# Side-chain substitutions in a minibinder against a DNA alkylation repair protein

A surface that mixes small nonpolar residues with long charged ones poses two chemical demands: a binder must fit closely enough to exclude water, and any charge it covers needs a partner or a path to solvent. The site examined here, on a DNA alkylation repair protein from Actinomycetota, presented such a surface, built largely from helices.

Target sequence (possibly a single domain): MTSDGNPFSRFRRALETGNPALVTAAALELPRIALDDALRICLVLRGEDAARYERAAVGWLGRFALEARGVTIDDLRRAADALDSLPGQPVEAMERLQRLCLAHGVG

Starting minibinder, 74 residues: MKKKKIILSEIPEVLKKNGTEAEKYYLLLKHLLKNEDFDEDNEEDIKLFEKFERIYEKIENSDDIDFIILGKSR

The predicted pose of the binder on its target:
């Protein structure tokens, strides 16, 4: 039980629980999270309300488009397709998205 | 029939750092529309454009998840 760390440590521990309410509450304490952490929030939300997942995934895609280096429209198509598949195929979708992030200097 | 690709990451760093979120996403929409690989008759391209259009509109109608994912500034 180590909840007395800084806000980033608390957020990382919330992610480990997979609890959407804990994760969103901890994330609100942060000024701006890394793109990989935002992706992990999308993963946590995949089983919740489809509208909330859609909002998170679309926001993530926008950040990817603005922050990634050398990204093309084909890369955005691939990221969007992976995000659309994430609720049904979470392991494969996460691997695809993380690979895209690595290839384009974000995470 | 070879056309230059517009690389979206070329949006000026000064604007990314100092612009509002609305300005950043507006520039993203403009770059998407000017990208020569974008085909407005292709359903996949139209769906992609619609996703980015929703990002631009979200700044007007944010909730907690938009705030968390996009950051705290508007």
């Amino acid at each position: 039980m180590t909840s007395d760390g800084n806000p980033f440590s608390r957020f990382r521990r919330a992610l480990e629980t997979g609890n959407p309410a804990l994760v969103t509450a901890a994330a609100l304490e942060l000024p701006r999270i890394a793109l990989d952490d935002a992706l992990r929030i999308c993963l946590v939300l995949r089983g919740e309300d489809a509208a909330r997942y859609e909002r998170a995934a679309v926001g993530w895609l926008g950040r990817f488009a603005l922050e990634a280096r050398g990204v093309t429209i084909d890369d955005l198509r691939r990221a969007a397709d992976a995000l659309d598949s994430l609720p049904g195929q979470p392991v494969e979708a996460m691997e695809r998205l993380q690979r895209l992030c690595l290839a384009h200097g974000v995470g | 029939m070879k056309k230059k690709k517009i690389i979206l990451s070329e949006i000026p760093e000064v604007l990314k750092k100092n612009g509002t979120e609305a300005e950043k996403y507006y520039l993203l929409l403009k770059h998407l529309l000017k990208n020569e690989d974008f085909d407005e008759d292709n359903e996949e391209d139209i769906k992609l454009f619609e996703k980015f259009e929703r990002i631009y509109e979200k700044i007007e109608n944010s909730d907690d998840i938009d705030f968390i994912i996009l950051g705290k500034s508007r």

All structures and outcomes were computational predictions, untested by experiment. Each step applied substitutions to the best design so far, the incumbent, and was compared with it. Residues belong to the binder unless assigned to the target.

## Helix 4 and the neighbouring helices

In step 1, grafting p.Phe52Glu, p.Lys58Glu and p.Ile68Leu onto the starting design loosened its predicted grip. On helix 3, Phe52 had covered target Leu61, Gly62, Ala65 and Leu76, and Lys58 had lain against target Arg55. Ile68, on helix 4, had met target Thr24, Ala27 and Leu28. The variant could not be placed reliably. A carboxylate on that nonpolar patch was a plausible liability, although its effect was not isolated.

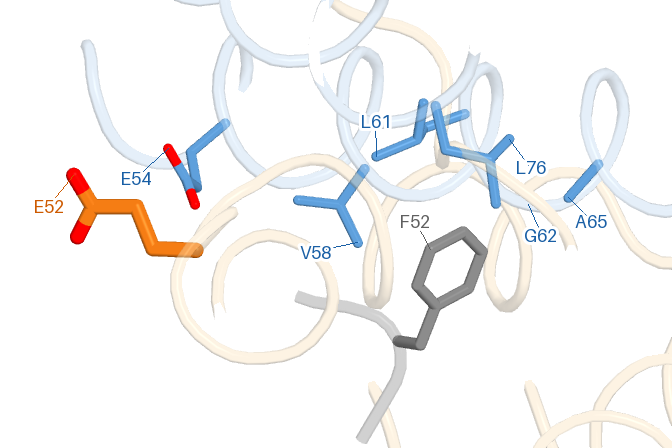
The p.Phe52Glu variant laid onto the earlier pose near target Leu61, Ala65 and Leu76, with the old side chain gray, the new one orange and target residues blue. Dashes in these pictures mark polar contacts in a single prediction; a bond that most other predictions lack is treated as absent in the text.

In step 2, p.Asp66Ile with p.Phe67Tyr probably made no real difference to computed affinity, and the incumbent stayed. In helix 4, Asp66 had formed a salt bridge with target Arg55, whereas Phe67 had lacked a steady partner. Giving up the charge carried no evident net cost, but the variant's position was too uncertain to show why.

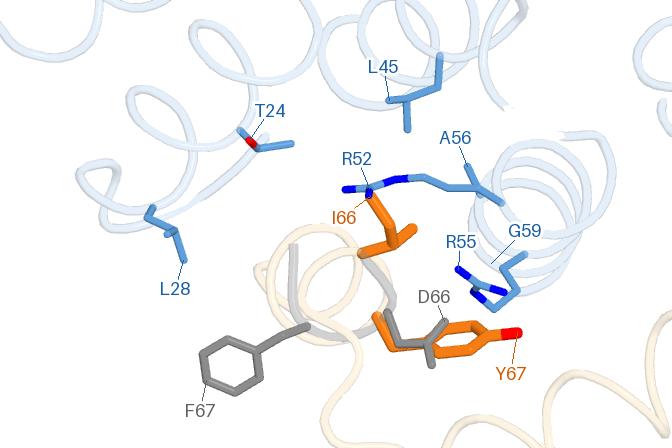
Substitutions p.Asp66Ile and p.Phe67Tyr with target Arg52, Arg55, Ala56 and Gly59.

For step 3, the prediction for p.Asp64Ile, p.Ile65Gln and p.Asp66Glu was, in a word, worse. Loop residue Asp64 had only grazed target Leu28, while Ile65 had rested on target Leu45 and Arg55. No dependable pose emerged. Since glutamate preserved the charge at 66, the added polarity at 65 or the lost charge at 64 may have mattered more.

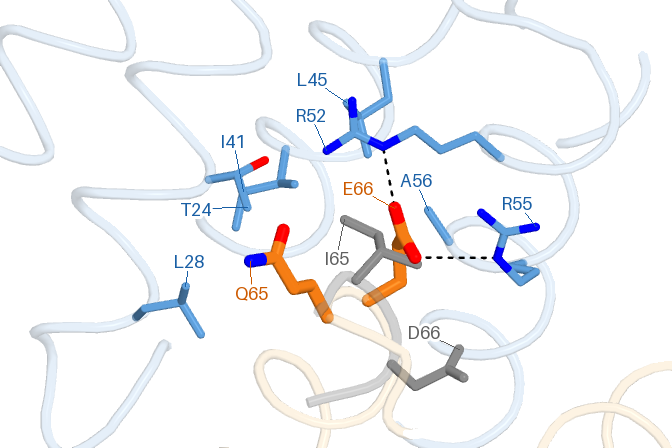
Substitutions p.Asp66Glu and p.Ile65Gln with target Leu45, Arg52 and Arg55.

The step 4 variant, p.Leu28Ser with p.Ile68Val and p.Ile69Met, seemed in the model to bind less strongly than the incumbent. Binder Leu28, on helix 2, had contacted target Ala65 and Leu66. Ile69 had filled a pocket lined by target Ala38, Ile41, Ala56, Gly59 and Trp60. Shortening two nonpolar side chains and reshaping a third plausibly spoiled the fit, although the new geometry was unresolved.

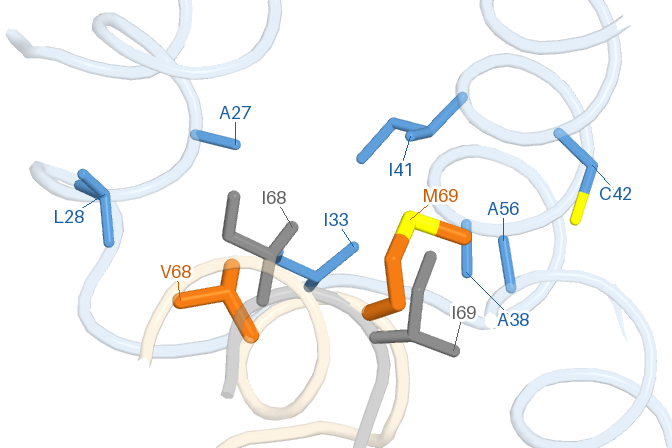
Substitutions p.Ile69Met and p.Ile68Val with target Leu28, Ala38, Ile41 and Ala56.

## The terminal loops and helices 3 and 4

When edited by p.Leu8Ile and p.Ser9Asn in step 5, the binder was predicted to bind more strongly, and it became the incumbent. In the N-terminal loop, Leu8 and Ser9 had hydrogen-bonded to the backbone of target Val71 and Gly70, respectively. Their replacements only brushed that region. Elsewhere, Ile65 gained contact with target Arg52, and Lys72 lost a hydrogen bond to target Leu30. These contacts did not readily explain the gain.

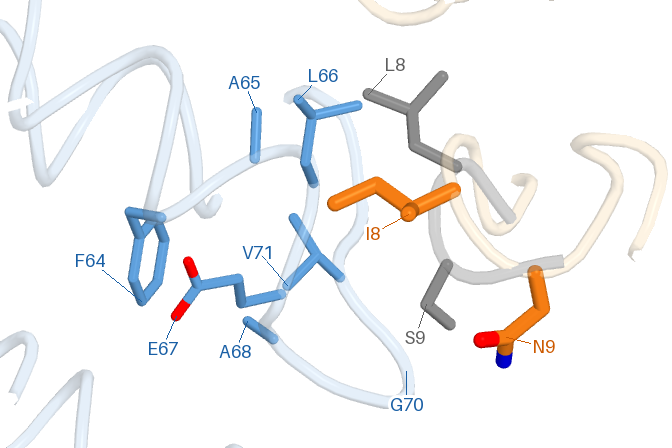
Substitutions p.Ser9Asn and p.Leu8Ile with target Leu66, Ala68, Gly70 and Val71.

Under p.Lys51Ile and p.Lys72Leu, in step 6, predicted affinity went down. Lys51, on helix 3, had touched target Val58 and Ala80 and paired with target Asp84; Lys72, in the C-terminal loop, by then had no stable contact. Losing the salt bridge might have contributed, but there was no reliable pose to support that reading.

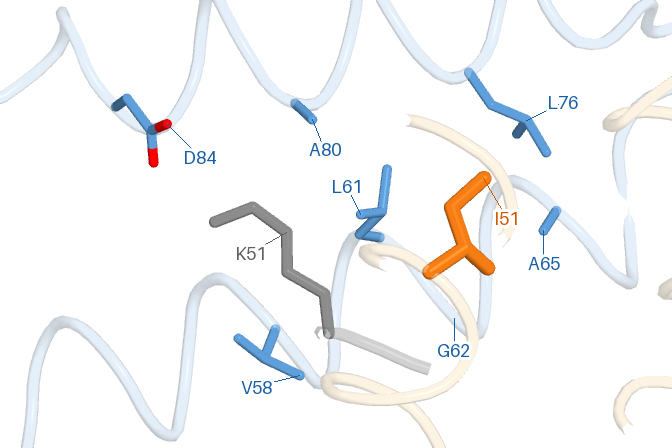
The p.Lys51Ile variant laid onto the earlier pose near target Val58, Ala80 and Asp84.

In step 7, introducing p.Ile8Met, p.Ile65Met and p.Ile69Val greatly loosened the modelled grip. Ile8 had made only glancing contacts, Ile65 had lain on target Arg52, Arg55 and Ala56, and Ile69 had still occupied the pocket beside target Trp60. Valine may have underfilled that pocket, and the flexible methionines may have been costlier to order. The variant's placement was too doubtful to distinguish these explanations.

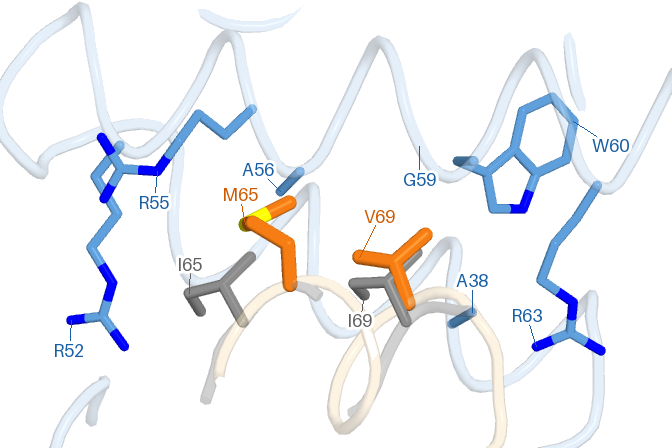
Substitutions p.Ile69Val and p.Ile65Met with target Ala38, Arg55, Ala56 and Trp60.

In step 8, p.Tyr26Lys, p.Ile55Leu and p.Lys72Leu read as a probable gain in computed affinity, and all were carried forward. Position 26, on helix 2, had no steady target contact in either form, and Leu55 retained its predecessor's contact with target Val58. Leu72 newly settled against target Gly59 and Arg63, where a neutral side chain plausibly suited the arginine better than another positive charge. The pose also shifted: Ile8 reached target Val71 and Leu76, Asn9 bonded to the backbone of target Val71, and Lys58 left the like-charged target Arg55. Leu72 had also been present in step 6, so it did not guarantee a gain.

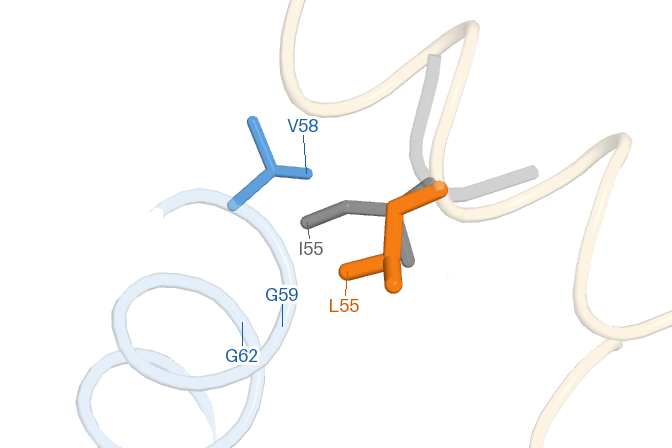
Substitution p.Ile55Leu with target Val58, Gly59 and Gly62.

For step 9, the predicted verdict on p.Leu48Ile with p.Phe67Tyr was much worse. Leu48, on helix 3, had leaned on target Leu76, and Phe67 had come to cover target Arg55 and Gly59. No trustworthy pose was obtained. Tyr67 had been tolerated in step 2, albeit on an earlier design, so suspicion fell on Ile48, whose branching near the backbone is less favorable in a helix.

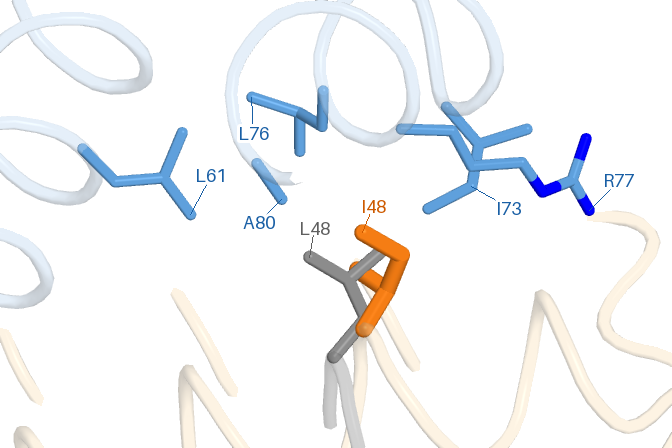
Substitution p.Leu48Ile with target Ile73, Leu76 and Ala80.

The step 10 variant, p.Lys58Ala with p.Asp66Ile and p.Phe67Tyr, appeared in the model to bind more strongly and replaced the incumbent. Position 66 exchanged salt bridges with target Arg52 and Arg55 for nonpolar contact with target Arg55 and Ala56. Tyr67 kept the partners of Phe67, and Asp64 gained packing against target Arg55. Ala58 made no steady contact but may have stabilized helix 3 or reduced charge repulsion. Because the changes at 66 and 67 had been neutral in step 2, the gain plausibly depended on Ala58 or on the substitutions retained since.

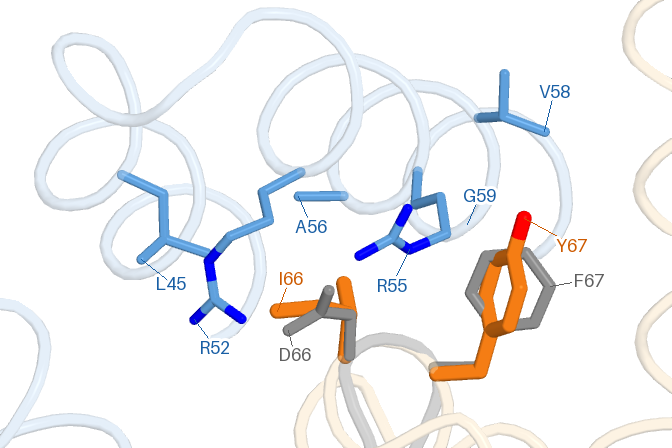
Substitutions p.Asp66Ile and p.Phe67Tyr with target Arg55, Ala56, Val58 and Gly59.

## Polar contacts along the interface

With p.Asn9Ser and p.Arg54Lys in step 11, the binder was expected to bind less strongly. Asn9 had hydrogen-bonded to the backbone of target Ala65, Ala68 and Val71, whereas the shorter serine merely skimmed the surface. On helix 3, Lys54 preserved the salt bridge to target Glu54, although Lys51 lost its own. The missing asparagine network was a likely contributor.

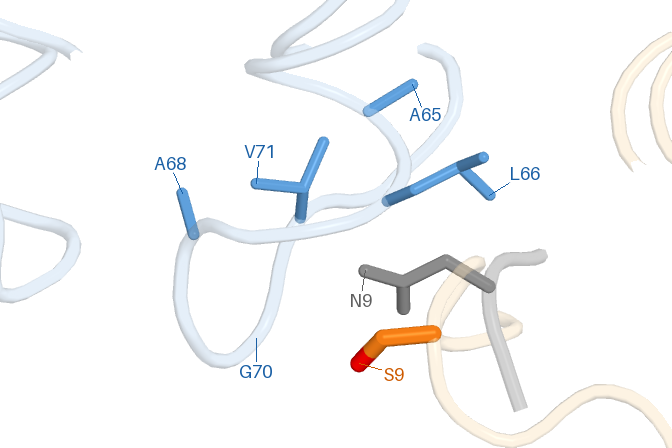
Substitution p.Asn9Ser with target Ala65, Ala68 and Val71.

Under p.Lys51Ile and p.Ile66Asp, in step 12, computed affinity fell steeply. Ile51 gave up the salt bridge to target Glu54 and lay against target Val58 and Leu61. Asp66 recovered salt bridges with target Arg52 and Arg55 but lost contact with target Ala56, and Asp64 no longer packed against target Arg55. The restored ion pairs may not have repaid the cost of stripping water from a carboxylate.

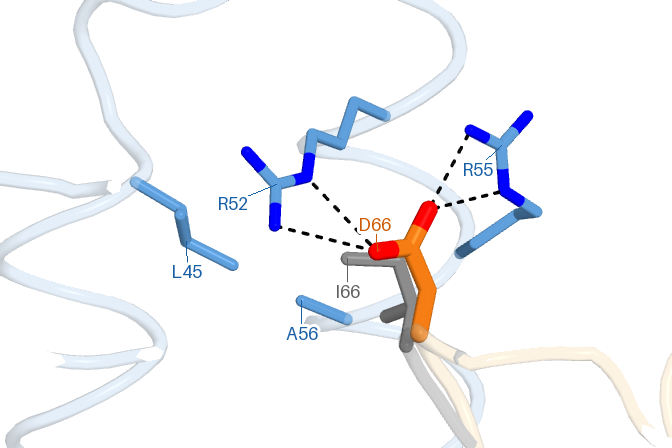
Substitution p.Ile66Asp with target Leu45, Arg52, Arg55 and Ala56.

## The pocket at target Trp60 and the helix 3 face

In step 13, adding p.Lys24Arg, p.Ile69Thr and p.Leu72Val weakened the incumbent's predicted grip. Arg24, on helix 2, kept the contact with target Leu66. Ile69 had by then moved onto target Thr24, Ala27, Leu28 and Ile41; threonine instead lay by target Ala56 and Gly59, hydrogen-bonding to the backbone of the former. Val72 lost target Gly59 and Arg63, and Asn9 lost its hold on target Val71. New polar contacts apparently did not compensate for the reduced nonpolar coverage.

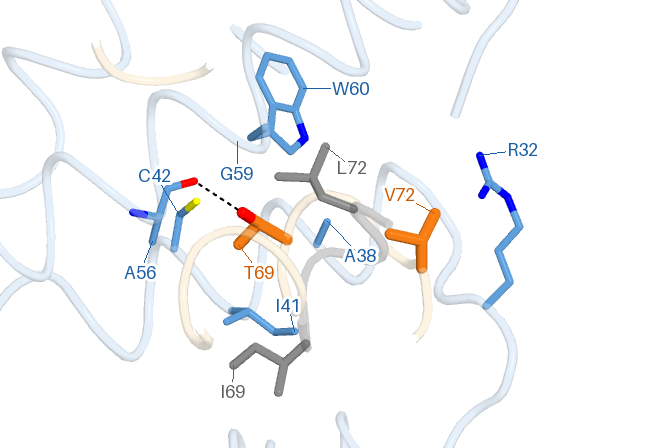
Substitutions p.Ile69Thr and p.Leu72Val, with the old binder laid onto the new pose, near target Arg32, Ile41, Ala56 and Gly59.

In step 14, p.Arg54Leu, p.Asp64Glu and p.Leu70Tyr amounted to a probable loss of modelled affinity. Leu70 had taken over the pocket once held by Ile69, contacting target Ala38, Ile41, Ala56 and Gly59. Tyrosine, presumably too bulky, lay instead along target Gly59, Gly62 and Arg63, without the backbone hydrogen bond to that arginine. Leu54 and Glu64 also forfeited salt bridges to target Glu54 and Arg55, respectively, so the cause could have been shared.

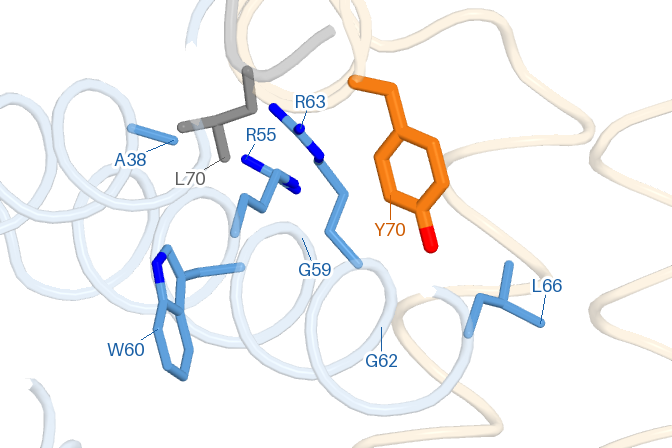
Substitution p.Leu70Tyr with target Ala38, Gly59, Trp60 and Arg63.

Once edited by p.Leu29Ile, p.Phe49Leu and p.Lys51Ile in step 15, the binder was predicted to bind more strongly and became the incumbent. Positions 29 and 49, on helices 2 and 3, had no steady target contacts but may have adjusted the binder's own packing. Ile51 traded the salt bridge to target Glu54 for contact with target Leu61 alongside Val58, while Lys47 gained a salt bridge to target Asp84. Ile51 had accompanied losses in steps 6 and 12, so it could not be credited alone.

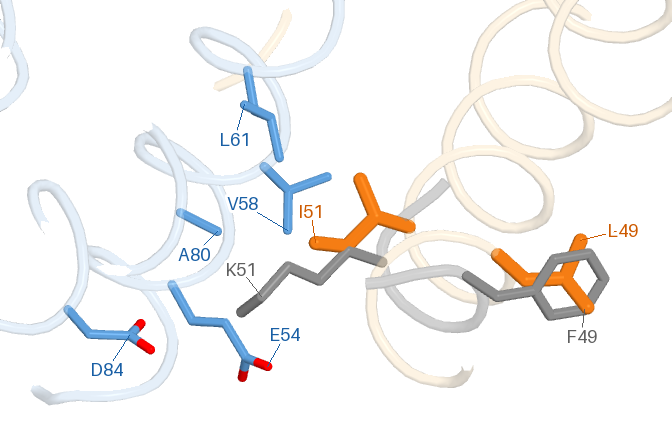
Substitutions p.Lys51Ile and p.Phe49Leu with target Glu54, Val58, Leu61 and Asp84.

Under p.Asp37Arg and p.Leu55Val, in step 16, predicted affinity dropped sharply. The backbone of loop residue Asp37 had hydrogen-bonded to target Arg77; Arg37 lost that contact, possibly through repulsion. The smaller Val55 still reached target Val58, but the pose shifted and Asn9 lost its bonds to target Ala65 and Val71. New hydrogen bonds from Tyr25 to target Arg32 and Glu67 apparently did not make up the difference.

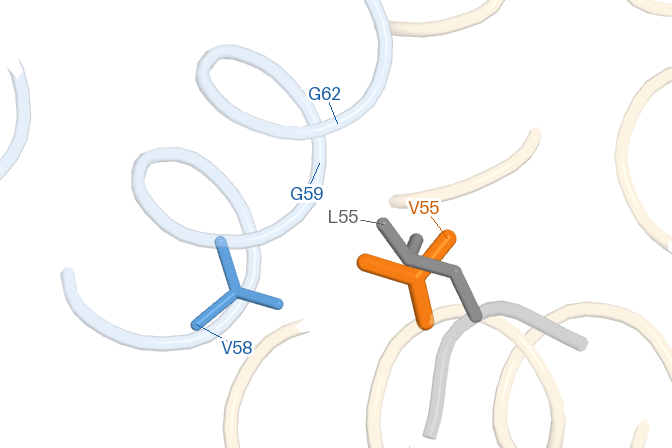
Substitution p.Leu55Val with target Val58, Gly59 and Gly62.

In step 17, grafting p.Leu70Tyr and p.Arg74Tyr onto the incumbent severely weakened its computed grip. Tyr70 again lay outside the pocket, giving up target Ala38, Ala56 and Trp60. At the C terminus, Tyr74 lost the hydrogen bond that Arg74 had made to the backbone of target Leu30, and Ile66 separated from target Arg55 and Ala56. This second loss with Tyr70 supported a size limit in the pocket, although neither step isolated it.

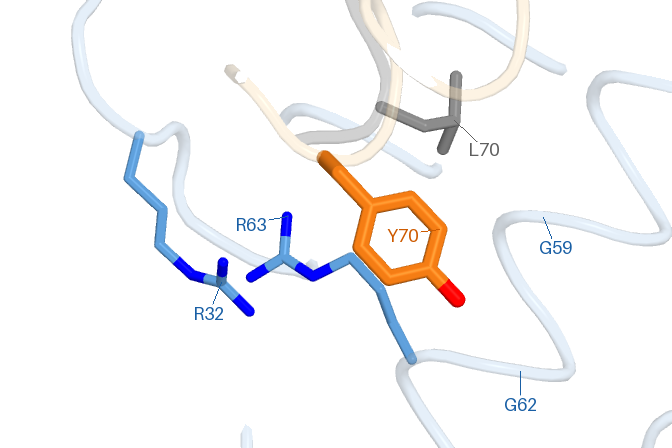
Substitution p.Leu70Tyr, with the old binder laid onto the new pose, near target Arg32, Gly59, Gly62 and Arg63.

For step 18, the prediction for p.Leu32Ser, p.Ile51Leu and p.Arg54His was, in short, far worse. Leu32, on helix 2, had covered target Ile73, Ile51 had met target Val58 and Leu61, and Arg54 had paired with target Glu54. Serine offered little nonpolar surface, and a mostly neutral histidine was unlikely to sustain the salt bridge. Without a credible pose, these explanations remained tentative.

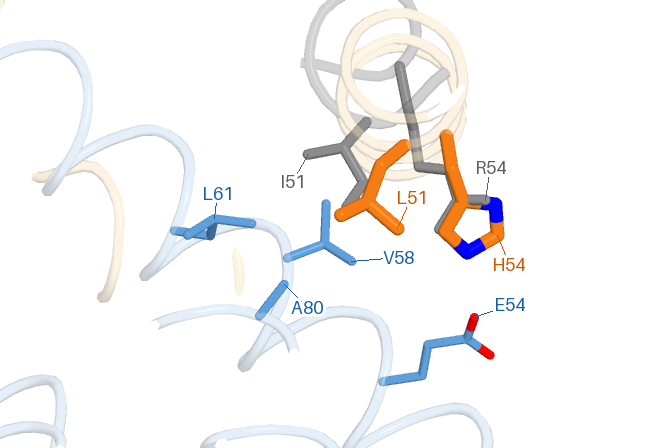
Substitutions p.Ile51Leu and p.Arg54His with target Glu54, Val58, Leu61 and Ala80.

## The whole interface

The best design was that of step 15, predicted to bind far better than the start, with a confidently modelled interface. It carried p.Leu8Ile, p.Ser9Asn, p.Tyr26Lys, p.Leu29Ile, p.Phe49Leu, p.Lys51Ile, p.Ile55Leu, p.Lys58Ala, p.Asp66Ile, p.Phe67Tyr and p.Lys72Leu.

Final sequence: MKKKKIIINEIPEVLKKNGTEAEKYKLLIKHLLKNEDFDEDNEEDIKLLEIFERLYEAIENSDDIIYIILGLSR

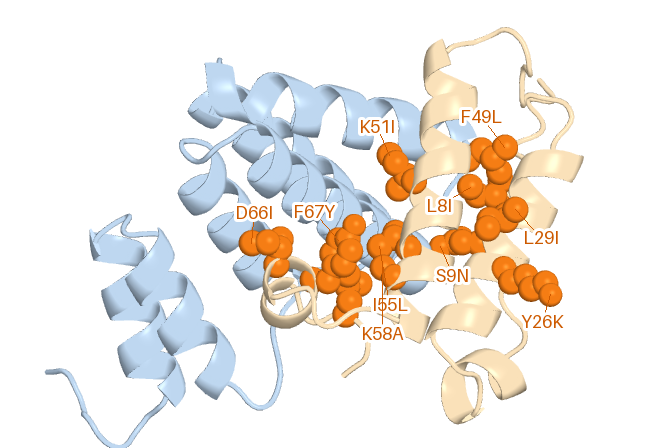
The final complex, with the target pale blue, the binder pale orange and side chains that differ from the start as orange spheres.

Because substitutions came in groups, preferences at single positions remained inferences. The predictions favored a largely nonpolar helix 4 and adjoining loop: Leu70 in the pocket at target Trp60, isoleucines at 65, 66 and 69, an aromatic ring at 67, and Leu72 over target Gly59 and Arg63. Leu28, Leu32, Leu48, Ile51, Phe52 and Leu55 formed a second hydrophobic face, covering target Val58, Leu61, Ala65, Leu66, Ile73 and Leu76.

Around these surfaces, the predictions favored Ile8 and Asn9 for bonding to the target backbone near Val71, Asp37 beside target Arg77, Arg74 reaching target Leu30, and complementary charges at Asp45, Lys47, Arg54 and Asp64. They disfavored variants with tyrosine at 70, smaller or polar residues on the hydrophobic faces, serine in place of Asn9, a positive charge at 37, or a salt bridge regained at the expense of packing at 66.